A helical surface that mixes exposed aromatic rings with acidic side chains poses two chemical problems at once: the rings need nonpolar cover, while any carboxylate buried beside them needs a polar partner to replace the water it loses. Such is the site here, on a LAGLIDADG homing endonuclease domain-containing protein from an unclassified Caudoviricetes virus, and the binder is an antibody Fv. All structures and binding effects come from computation, and none has been measured.

Target sequence: MERVIKTVSFFLKCQGAKDFSINQRNNILYVSCSDKKDAIRELYDFIRFDYNPYHKNVLIPTLKNDFLLSIEVKQ

Starting Fv: VH: EVQLQQSGPELVKPGASVKISCKASGYTFTGSKINWVKQSPEKSLEWIGEMLPMIDGTTYNQNFKAKATLTVDQSSSTAYMQLKSLTSEDSAVYYCARINIGYGDIRRFAMDVWGTGTTVTVSS VL: DIQMTQSPASLSASVGATVTITCRTSENINGKLAWYQQRQGKSPQLLVYAASNLEDGVPSRFSGSGSGTQYSLKINSLQSEDVARYYCQHFDSITVTFGGGTQLEIK

Co-folded model of the target and the binder:
């Protein structure tokens, strides 16, 4: 979980987001960002297509809306 | 203008190692994945592996796990491939190539920019 | 791993002709296929991504098509500058596979 949080934070900073949050509940991360349009959608695509092959566990992202993403870490 | 500039040609002896550089310019380096490809003298193409600079992550073709090591220096926007224990079968042209991230899913399956190529010649 | 069979291995045609290069795969690849052109002494260049999408700056006489296990690159109105070697390429999330290549010549 720690590595996923670092990667998500770094990705959002690279997109130019300055005000975002990452909250963990059990094996799910809730990522919100409202100060950079499209950041959440681009994070969704990044998790699905680019990051999953490098992560030891399967990551399942779900778009909740334009500003909120959940990421479930499968064991 | 997006460019991948590779280091110059290498003439080396069997058993030696070589380190090839691939310097990226004209785009945000962490916004891509860098792939490495071998082109034999017979012009066949073989995928060697992929580097994801954002996380310093690597994946390898199983046939190259013992031959190649992929590294990156984010501060200089440069990817590297080291080839070890060289033999005449390793004589080839080696390319780096970019897969851009941050687009929709369809562009993630193609190498849109290729490096200038590095010829490695292993003398007997 | 997925085998890719590219045909023909070599091809000779006149300027103005229409030519077709094919790539067959051992499994359904769901359109995750690209085409590249490599002119002699140059690096490969992307022509087509995701089976049918033309890369920006590529002449419209090039087109890609296909689905499932069979894909084609078509060149209409062949020009002398189209002399090159052509490759298909499949990418999944883990591996990259290239076709054997097709050498195109003008007769």
């Amino acid at each position: 979980m720690e590595r996923v949080i670092k990667t998500v934070s770094f990705f959002l900073k690279c997109q130019g987001a300055k005000d975002f949050s990452i909250n963990q509940r059990n094996n799910i991360l809730y990522v919100s960002c409202s100060d950079k349009k499209d950041a959440i959608r681009e994070l969704y695509d990044f998790i699905r297509f680019d990051y999953n092959p490098y992560h030891k566990n399967v990551l399942i992202p779900t778009l909740k809306n334009d500003f909120l993403l959940s990421i479930e870490v499968k064991q | 203008e997006v460019q991948l500039q590779q280091s110059g040609p290498e003439l080396v002896k069997p058993g030696a190692s070589v380190k090839i550089s691939c310097k990226a310019s004209g785009y945000t380096f962490t916004g891509s994945k860098i792939n490495w490809v071998k082109q034999s003298p017979e012009k066949s193409l073989e995928w060697i592996g992929e580097m994801l600079p954002m996380i310093d992550g690597t994946t390898y073709n199983q046939n190259f796990k013992a031959k190649a090591t992929l590294t990156v220096d984010q501060s200089s926007s440069t990817a590297y491939m080291q080839l070890k224990s060289l033999t005449s079968e390793d004589s080839a042209v080696y390319y780096c190539a970019r897969i851009n991230i941050g687009y929709g899913d369809i562009r993630r399956f193609a190498m849109d920019v290729w490096g200038t190529g590095t010829t490695v010649t292993v003398s007997s | 791993d997925i085998q890719m069979t590219q045909s023909p291995a070599s091809l000779s045609a006149s300027v103005g002709a229409t030519v077709t290069i094919t790539c067959r795969t051992s499994e359904n690849i769901n359109g995750k296929l690209a085409w590249y052109q490599q002119r002699q002494g140059k690096s490969p260049q992307l022509l087509v991504y995701a089976a049918s999408n033309l890369e920006d700056g590529v002449p419209s006489r090039f087109s890609g098509s296909g689905s499932g296990t069979q894909y084609s690159l078509k060149i209409n109105s062949l020009q002398s500058e189209d002399v090159a070697r052509y490759y298909c390429q499949h990418f999944d999330s883990i591996t990259v596979t290239f076709g054997g290549g097709t050498q195109l010549e003008i007769k």

Numbering runs sequentially along each chain. At the outset, heavy Met54 lies against target Phe10, Phe11 and Phe46, while heavy Glu50, Leu52, Ile55 and Thr59 gather around target Tyr54. Heavy Lys33, Ile101 and Arg108 meet target Asp50. Each trial modifies the best design so far, which I call the template.

The first trial is heavy G31L, in CDR-H1, where the glycine makes no steady contact with the target. Think of G31L as a predicted upgrade to binding. The leucine settles against target Phe11 and Cys14, probably covering nonpolar surface that glycine leaves open. It joins the template.

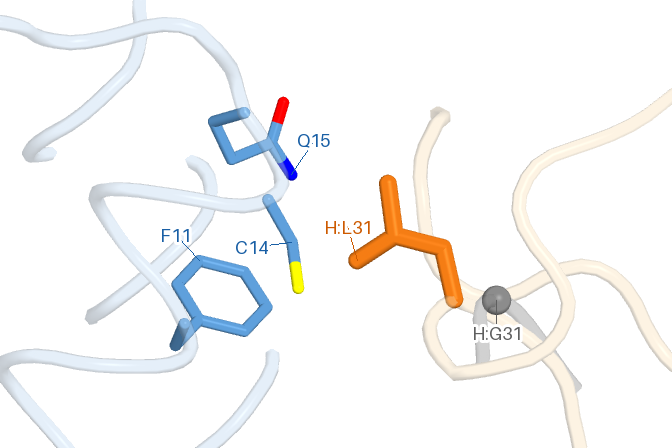
Heavy G31L near target Phe11, Cys14 and Gln15, with the old side chain gray, the new one orange and target residues blue. Each close-up shows one of several predicted models, with close polar atoms joined by dashes; a bond that most other predictions lack is treated as absent in the text.

Heavy R108V replaces a CDR-H3 arginine that lies against target Asp45, Phe49 and Asp50 and forms a salt bridge with Asp50. The mutation renders the binder far less potent in the prediction. No reliable pose emerges, so there are no new contacts to inspect, but valine has neither the reach nor the charge to do the arginine's job.

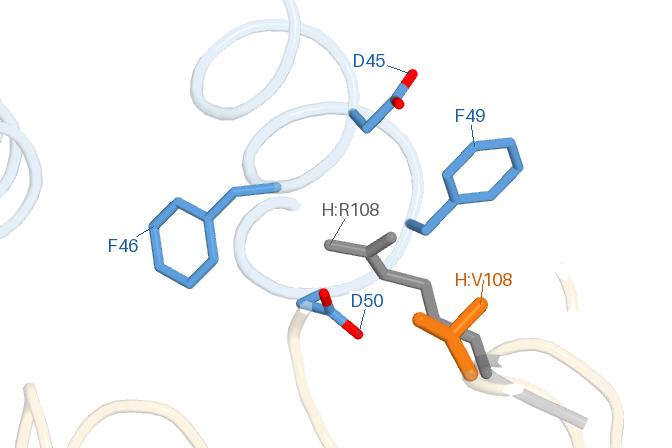
Heavy R108V with target Asp45, Phe46, Phe49 and Asp50.

Heavy L31Y exchanges the leucine on target Phe11 and Cys14 for an aromatic residue. With L31Y in place, the modelled binder appears to underperform the template badly. Its placement on the target is uncertain. My inference is that a long, rigid phenol fits poorly where a compact aliphatic group sits well.

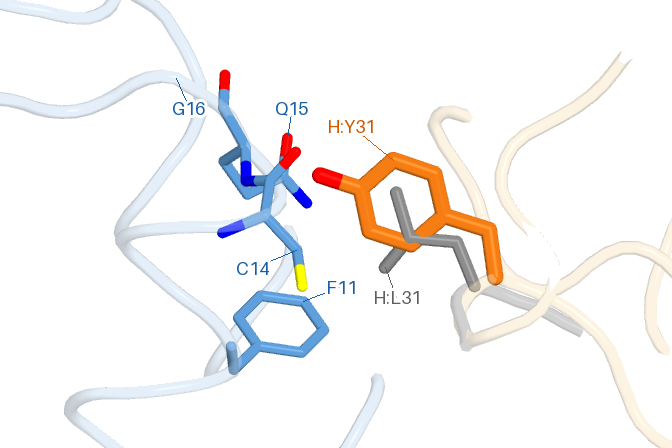
Heavy L31Y with target Phe11, Cys14, Gln15 and Gly16.

Heavy T58V+T59R alters neighbors in CDR-H2, where Thr58 grazes target Tyr54 and Thr59 rests against it. Versus the template, this variant is predicted to be the stronger binder. Val58 still only grazes Tyr54, whereas Arg59 spans both target Pro53 and Tyr54. The longer side chain is a plausible source of the gain, though this trial cannot separate the two mutations. Both enter the template.

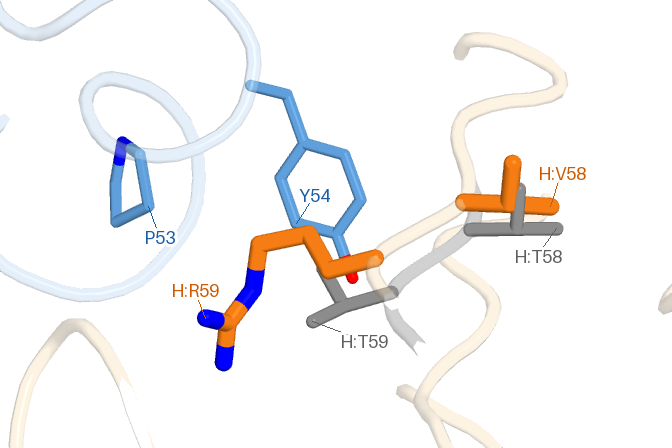
Heavy T58V+T59R with target Pro53 and Tyr54.

Heavy I101V+R108N shortens two CDR-H3 residues: the isoleucine on target Phe46 and Asp50, and the arginine that pairs with Asp50. This yields a binder expected to grip the target far less firmly than the template. It has no dependable pose. Losing the arginine could be sufficient, given R108V, so we learn little about valine at 101.

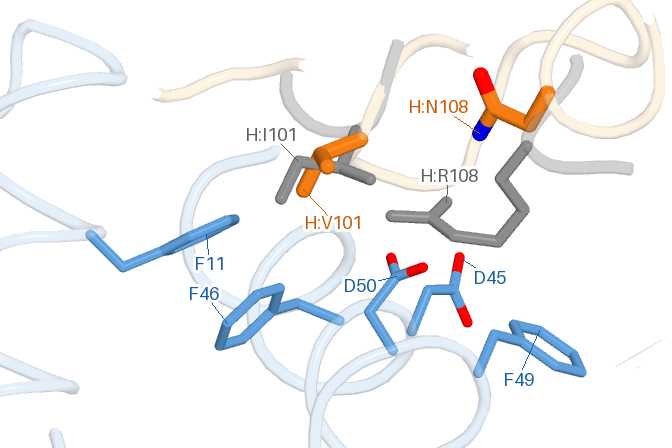
Heavy I101V+R108N with target Phe11, Asp45, Phe46, Phe49 and Asp50.

Heavy L31M+L52V changes the leucine on target Phe11 and Cys14 and the CDR-H2 leucine on target Tyr54. Engineered into the template, the pair greatly loosens predicted binding. Yet Met31 keeps both partners and adds target Gln15, Val52 still meets Tyr54, and heavy Arg59 gains a hydrogen bond to Tyr54. Heavy Phe109 does leave target Phe49, but the contacts hardly explain so large a drop.

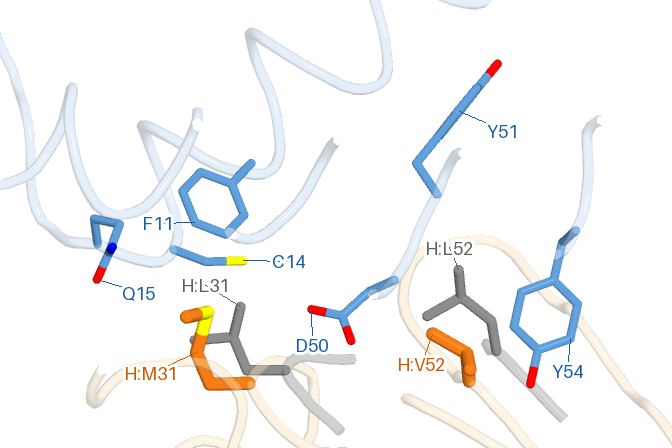
Heavy L31M+L52V with target Phe11, Cys14, Gln15, Asp50, Tyr51 and Tyr54.

Heavy L31F+R108G puts a ring in place of the leucine on target Phe11 and Cys14, and removes the side chain bridging to target Asp50. Think of this pair as a major downgrade to computed binding. The complex cannot be placed with confidence. Each mutation resembles one that is damaging alone, so either or both could be responsible.

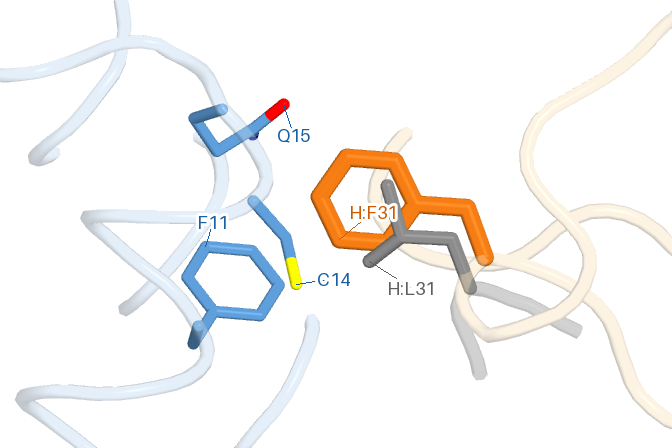
Heavy L31F with target Phe11, Cys14 and Gln15.

Heavy L52F + light S93I enlarges the leucine on target Tyr54 and a CDR-L3 serine that just brushes target Pro53. Together they render the binder much less potent in the model. Phe52 reaches target Phe46 and Asp50 as well as Tyr54, and Ile93 rests on Pro53, but heavy Leu31 loses target Phe11. The added bulk may shift the Fv enough to spoil packing elsewhere.

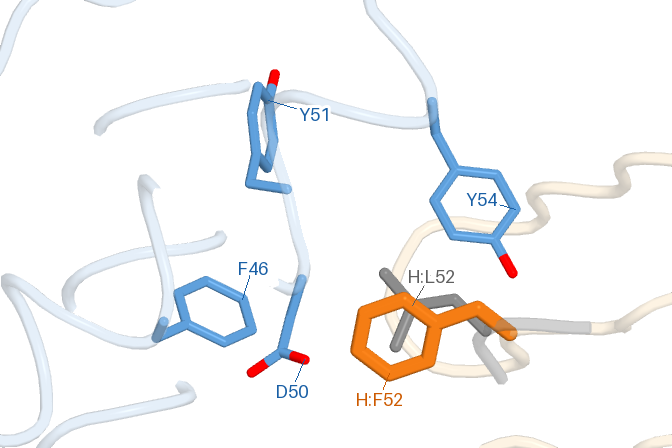
Heavy L52F with target Phe46, Asp50, Tyr51 and Tyr54.

Light F91Y adds a hydroxyl to a CDR-L3 ring that has no steady target contact. With it in place, the binder's predicted affinity falls far below the template's. Tyr91 does not engage the target either, and light Ser93 gains contact with target Pro53. These contacts do not account for the loss; an indirect effect on loop packing is only a guess.

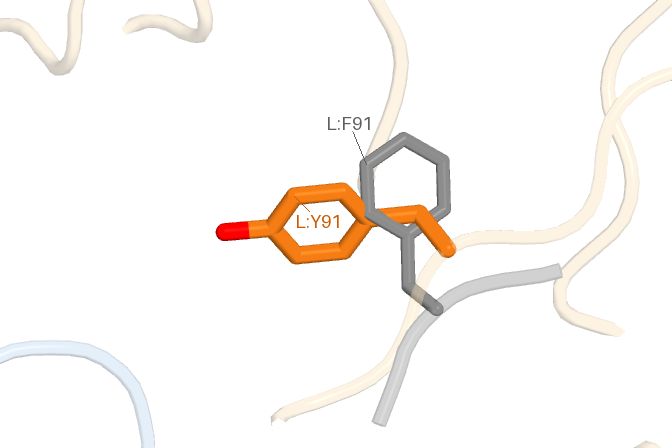
Light F91Y, with no target residue close enough to be drawn.

Heavy I101K+G102L replaces the isoleucine on target Phe46 and Asp50, along with a glycine that skims target Gln15 and Glu42. Versus the template, the variant is predicted to be much the weaker binder. No trustworthy pose is found. A charge beside Phe46 could be costly, as could a bulky residue where the loop may need glycine's flexibility.

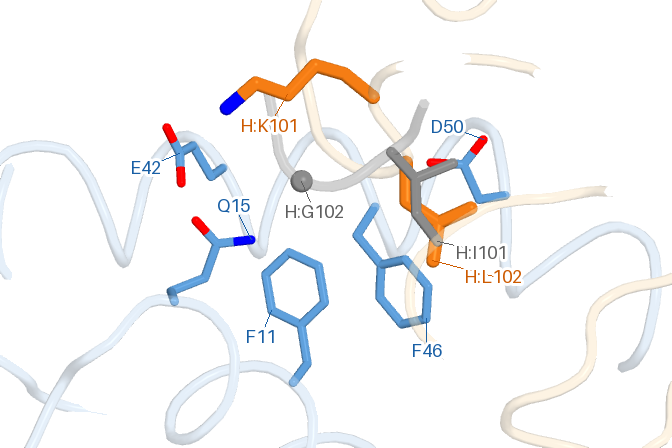
Heavy I101K+G102L laid onto the earlier design's pose, with target Phe11, Gln15, Glu42, Phe46 and Asp50.

Heavy T30A+D105Q changes a CDR-H1 threonine on target Phe10 and a CDR-H3 aspartate that touches target Phe49 in the starting design but has no steady contact in the template. The pair yields a binder expected to grip the target more firmly. Ala30 keeps the contact with Phe10, and Gln105 lies against Phe49. A neutral, longer side chain may suit a ring flanked by acids better than aspartate does, although neither mutation is tested alone. Both are carried forward.

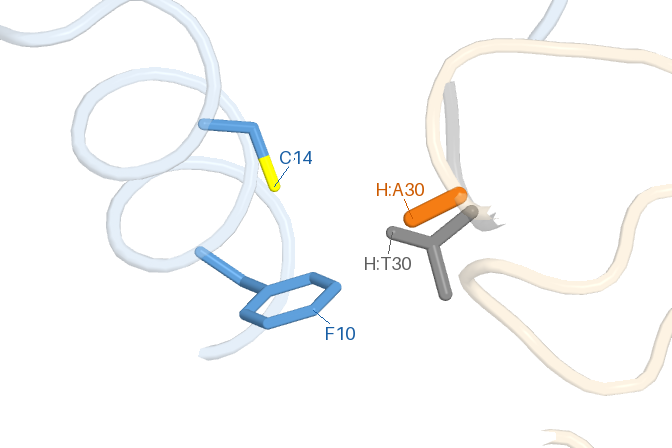
Heavy T30A with target Phe10 and Cys14.

Heavy I101K now comes by itself, again replacing the isoleucine on target Phe46 and Asp50. Engineered into the template, it sharply loosens modelled binding. The lysine loses Phe46 and only grazes Asp50, forming no salt bridge. The interface also shifts: despite some new contacts, heavy Ile55, Arg59 and Arg108 lose target Thr7, Pro53 and Asp45, respectively. Position 101 seems to need nonpolar packing, even with an acid next door.

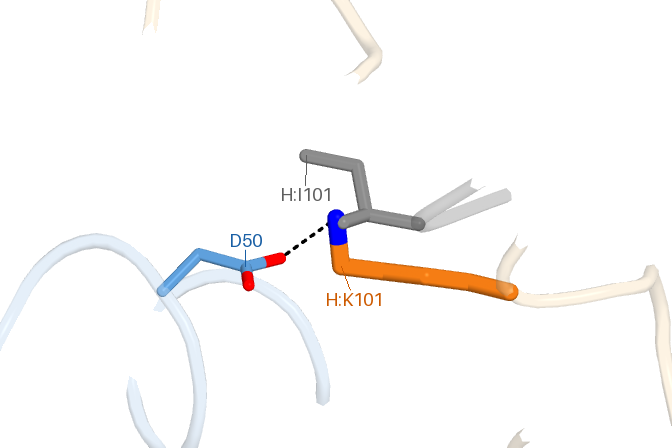
Heavy I101K with target Asp50, the old binder laid onto the new pose.

Heavy K33R+Y103F swaps the CDR-H1 lysine salt-bridged to target Asp50 and a CDR-H3 tyrosine in glancing contact with target Glu42. Think of this pair as roughly neutral for predicted binding. Arg33 keeps the salt bridge and Phe103 remains marginal, although heavy Arg59 loses target Pro53 and heavy Phe109 loses target Phe49. Either positive residue apparently serves at 33. The template stays as it is.

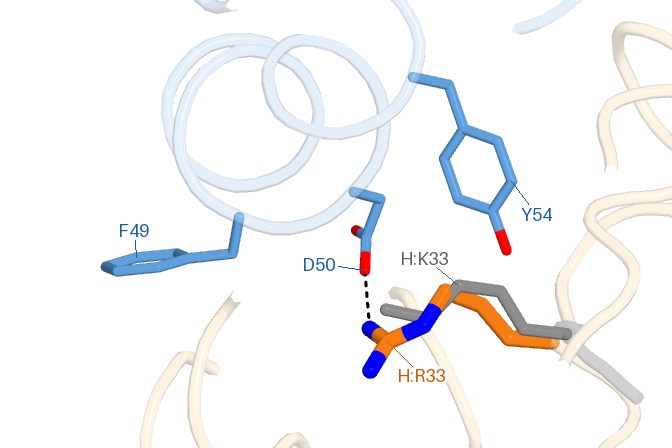
Heavy K33R with target Phe49, Asp50 and Tyr54.

Heavy G57R+R108K changes a CDR-H2 glycine at the fringe of target Tyr54 and the arginine on target Asp45, Phe49 and Asp50. The mutations render the binder less potent, by prediction. Lys108 makes no steady contact, heavy Arg107 takes over the bridge to Asp50, and heavy Gln105 loses Phe49. Arg57 meets Tyr54 but comes near the like charge of target Arg3. That repulsion may contribute, and charge alone does not seem to reproduce what arginine does at 108.

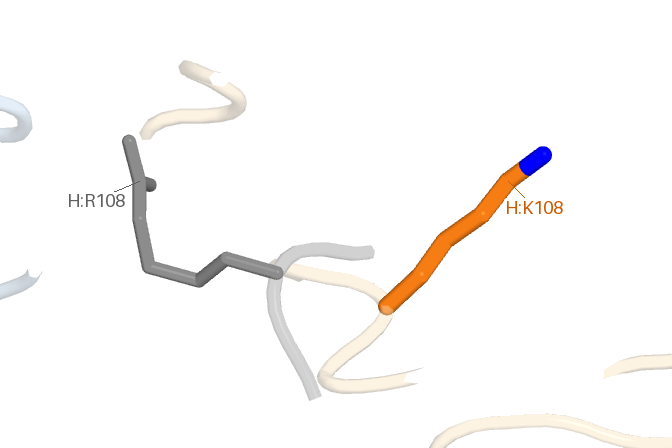
Heavy R108K, the old binder laid onto the new pose, with no target residue close enough to be drawn.

Heavy G57Y+R59L replaces that same glycine beside target Tyr54 and the arginine covering target Pro53 and Tyr54. With both in place, the binder is predicted to underperform the template by a wide margin. Both new residues touch Tyr54, but position 59 gives up Pro53, and heavy Glu50 and Lys33 lose their packing on target Tyr54 and Asp50, respectively. Crowding around Tyr54 may displace the existing partners.

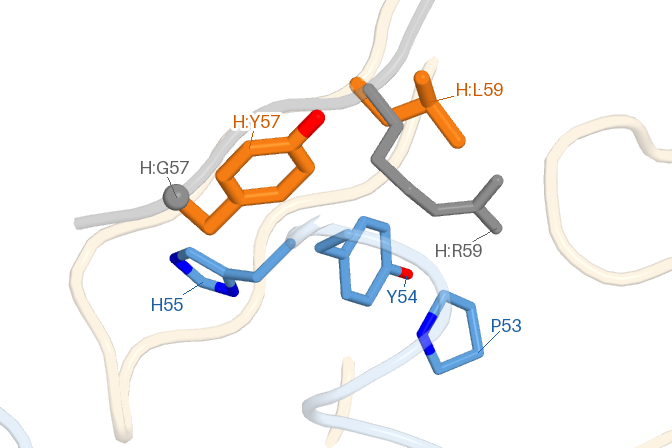
Heavy G57Y+R59L with target Pro53, Tyr54 and His55.

Heavy L31N+R59T makes the leucine on target Phe11 and Cys14 polar and restores threonine in place of the arginine on target Pro53 and Tyr54. Versus the template, this is probably a far weaker binder. Asn31 trades its nonpolar contacts for a hydrogen bond to target Gln15, and Thr59 scarcely reaches Tyr54. An exposed hydrogen bond is likely poor compensation for the lost packing.

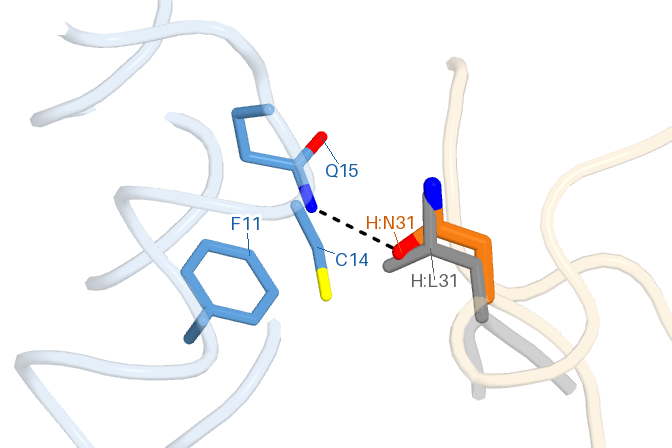
Heavy L31N with target Phe11, Cys14 and Gln15.

Heavy R59T alone removes the arginine from target Pro53 and Tyr54 while keeping heavy Val58. It yields a binder computed to grip less firmly than the template. Thr59 touches Tyr54 but not Pro53, and heavy Glu50, Ile55 and Phe109 lose packing on target Tyr54, Thr7 and Phe49, respectively. This supports a contribution from Arg59 itself, perhaps by steadying the whole pose. The milder loss also suggests that L31N adds its own cost in the preceding pair.

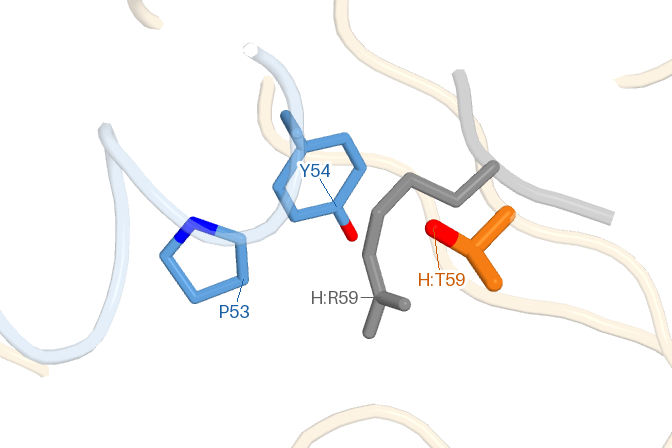
Heavy R59T with target Pro53 and Tyr54.

Heavy L31Y+K33P replaces the leucine on target Phe11 and Cys14 and the lysine paired with target Asp50. Engineered into the template, these mutations drastically loosen predicted binding. No credible pose results. Proline removes a charge and constrains the backbone, but L31Y is already damaging alone, so the proline's share is unknown.

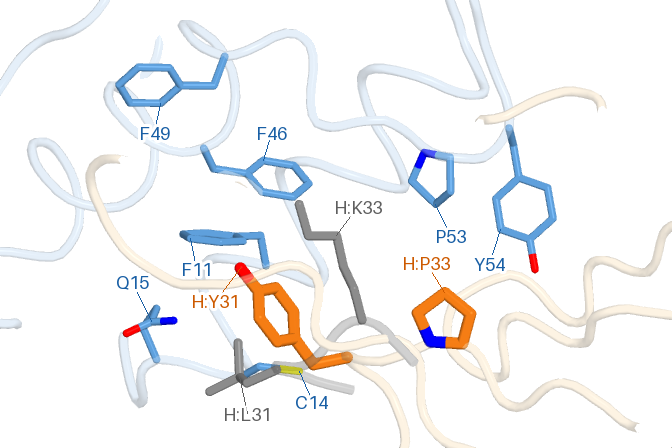
Heavy L31Y+K33P with target Phe11, Cys14, Gln15, Phe46, Phe49, Pro53 and Tyr54.

The best design overall carries heavy T30A+G31L+T58V+T59R+D105Q, with the light chain unchanged. It is predicted to bind far better than the starting Fv, though its modelled interface is only moderately confident.

Final Fv: VH: EVQLQQSGPELVKPGASVKISCKASGYTFALSKINWVKQSPEKSLEWIGEMLPMIDGVRYNQNFKAKATLTVDQSSSTAYMQLKSLTSEDSAVYYCARINIGYGQIRRFAMDVWGTGTTVTVSS VL: DIQMTQSPASLSASVGATVTITCRTSENINGKLAWYQQRQGKSPQLLVYAASNLEDGVPSRFSGSGSGTQYSLKINSLQSEDVARYYCQHFDSITVTFGGGTQLEIK

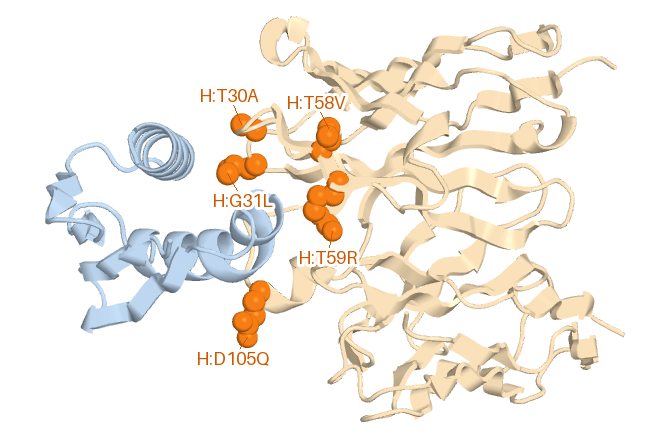
The whole final complex, with the target pale blue, the binder pale orange and side chains that differ from the start as orange spheres.

For this target, the predictions favor nonpolar cover of the aromatic surface, with positive charge placed precisely at target Asp50. That means arginine at heavy 108 and lysine, or apparently arginine, at heavy 33. They favor leucine at heavy 31 for target Phe11 and Cys14, isoleucine at heavy 101 for target Phe46, and the reach of arginine at heavy 59 across target Pro53 and Tyr54. Heavy Glu50, Leu52, Met54 and Ile55 supply the remaining core contacts, while Ala30 and Gln105 are favored as a pair.

The predictions argue against replacing heavy Arg108, putting lysine at heavy 101 or tyrosine at heavy 31, and changing light Phe91 to tyrosine. Added bulk at heavy 52 or 57 is suspect too, though it appears only in combinations. Extra contacts repeatedly accompany weaker predicted binding, so a larger side chain is worth having only if the rest of the interface stays in place.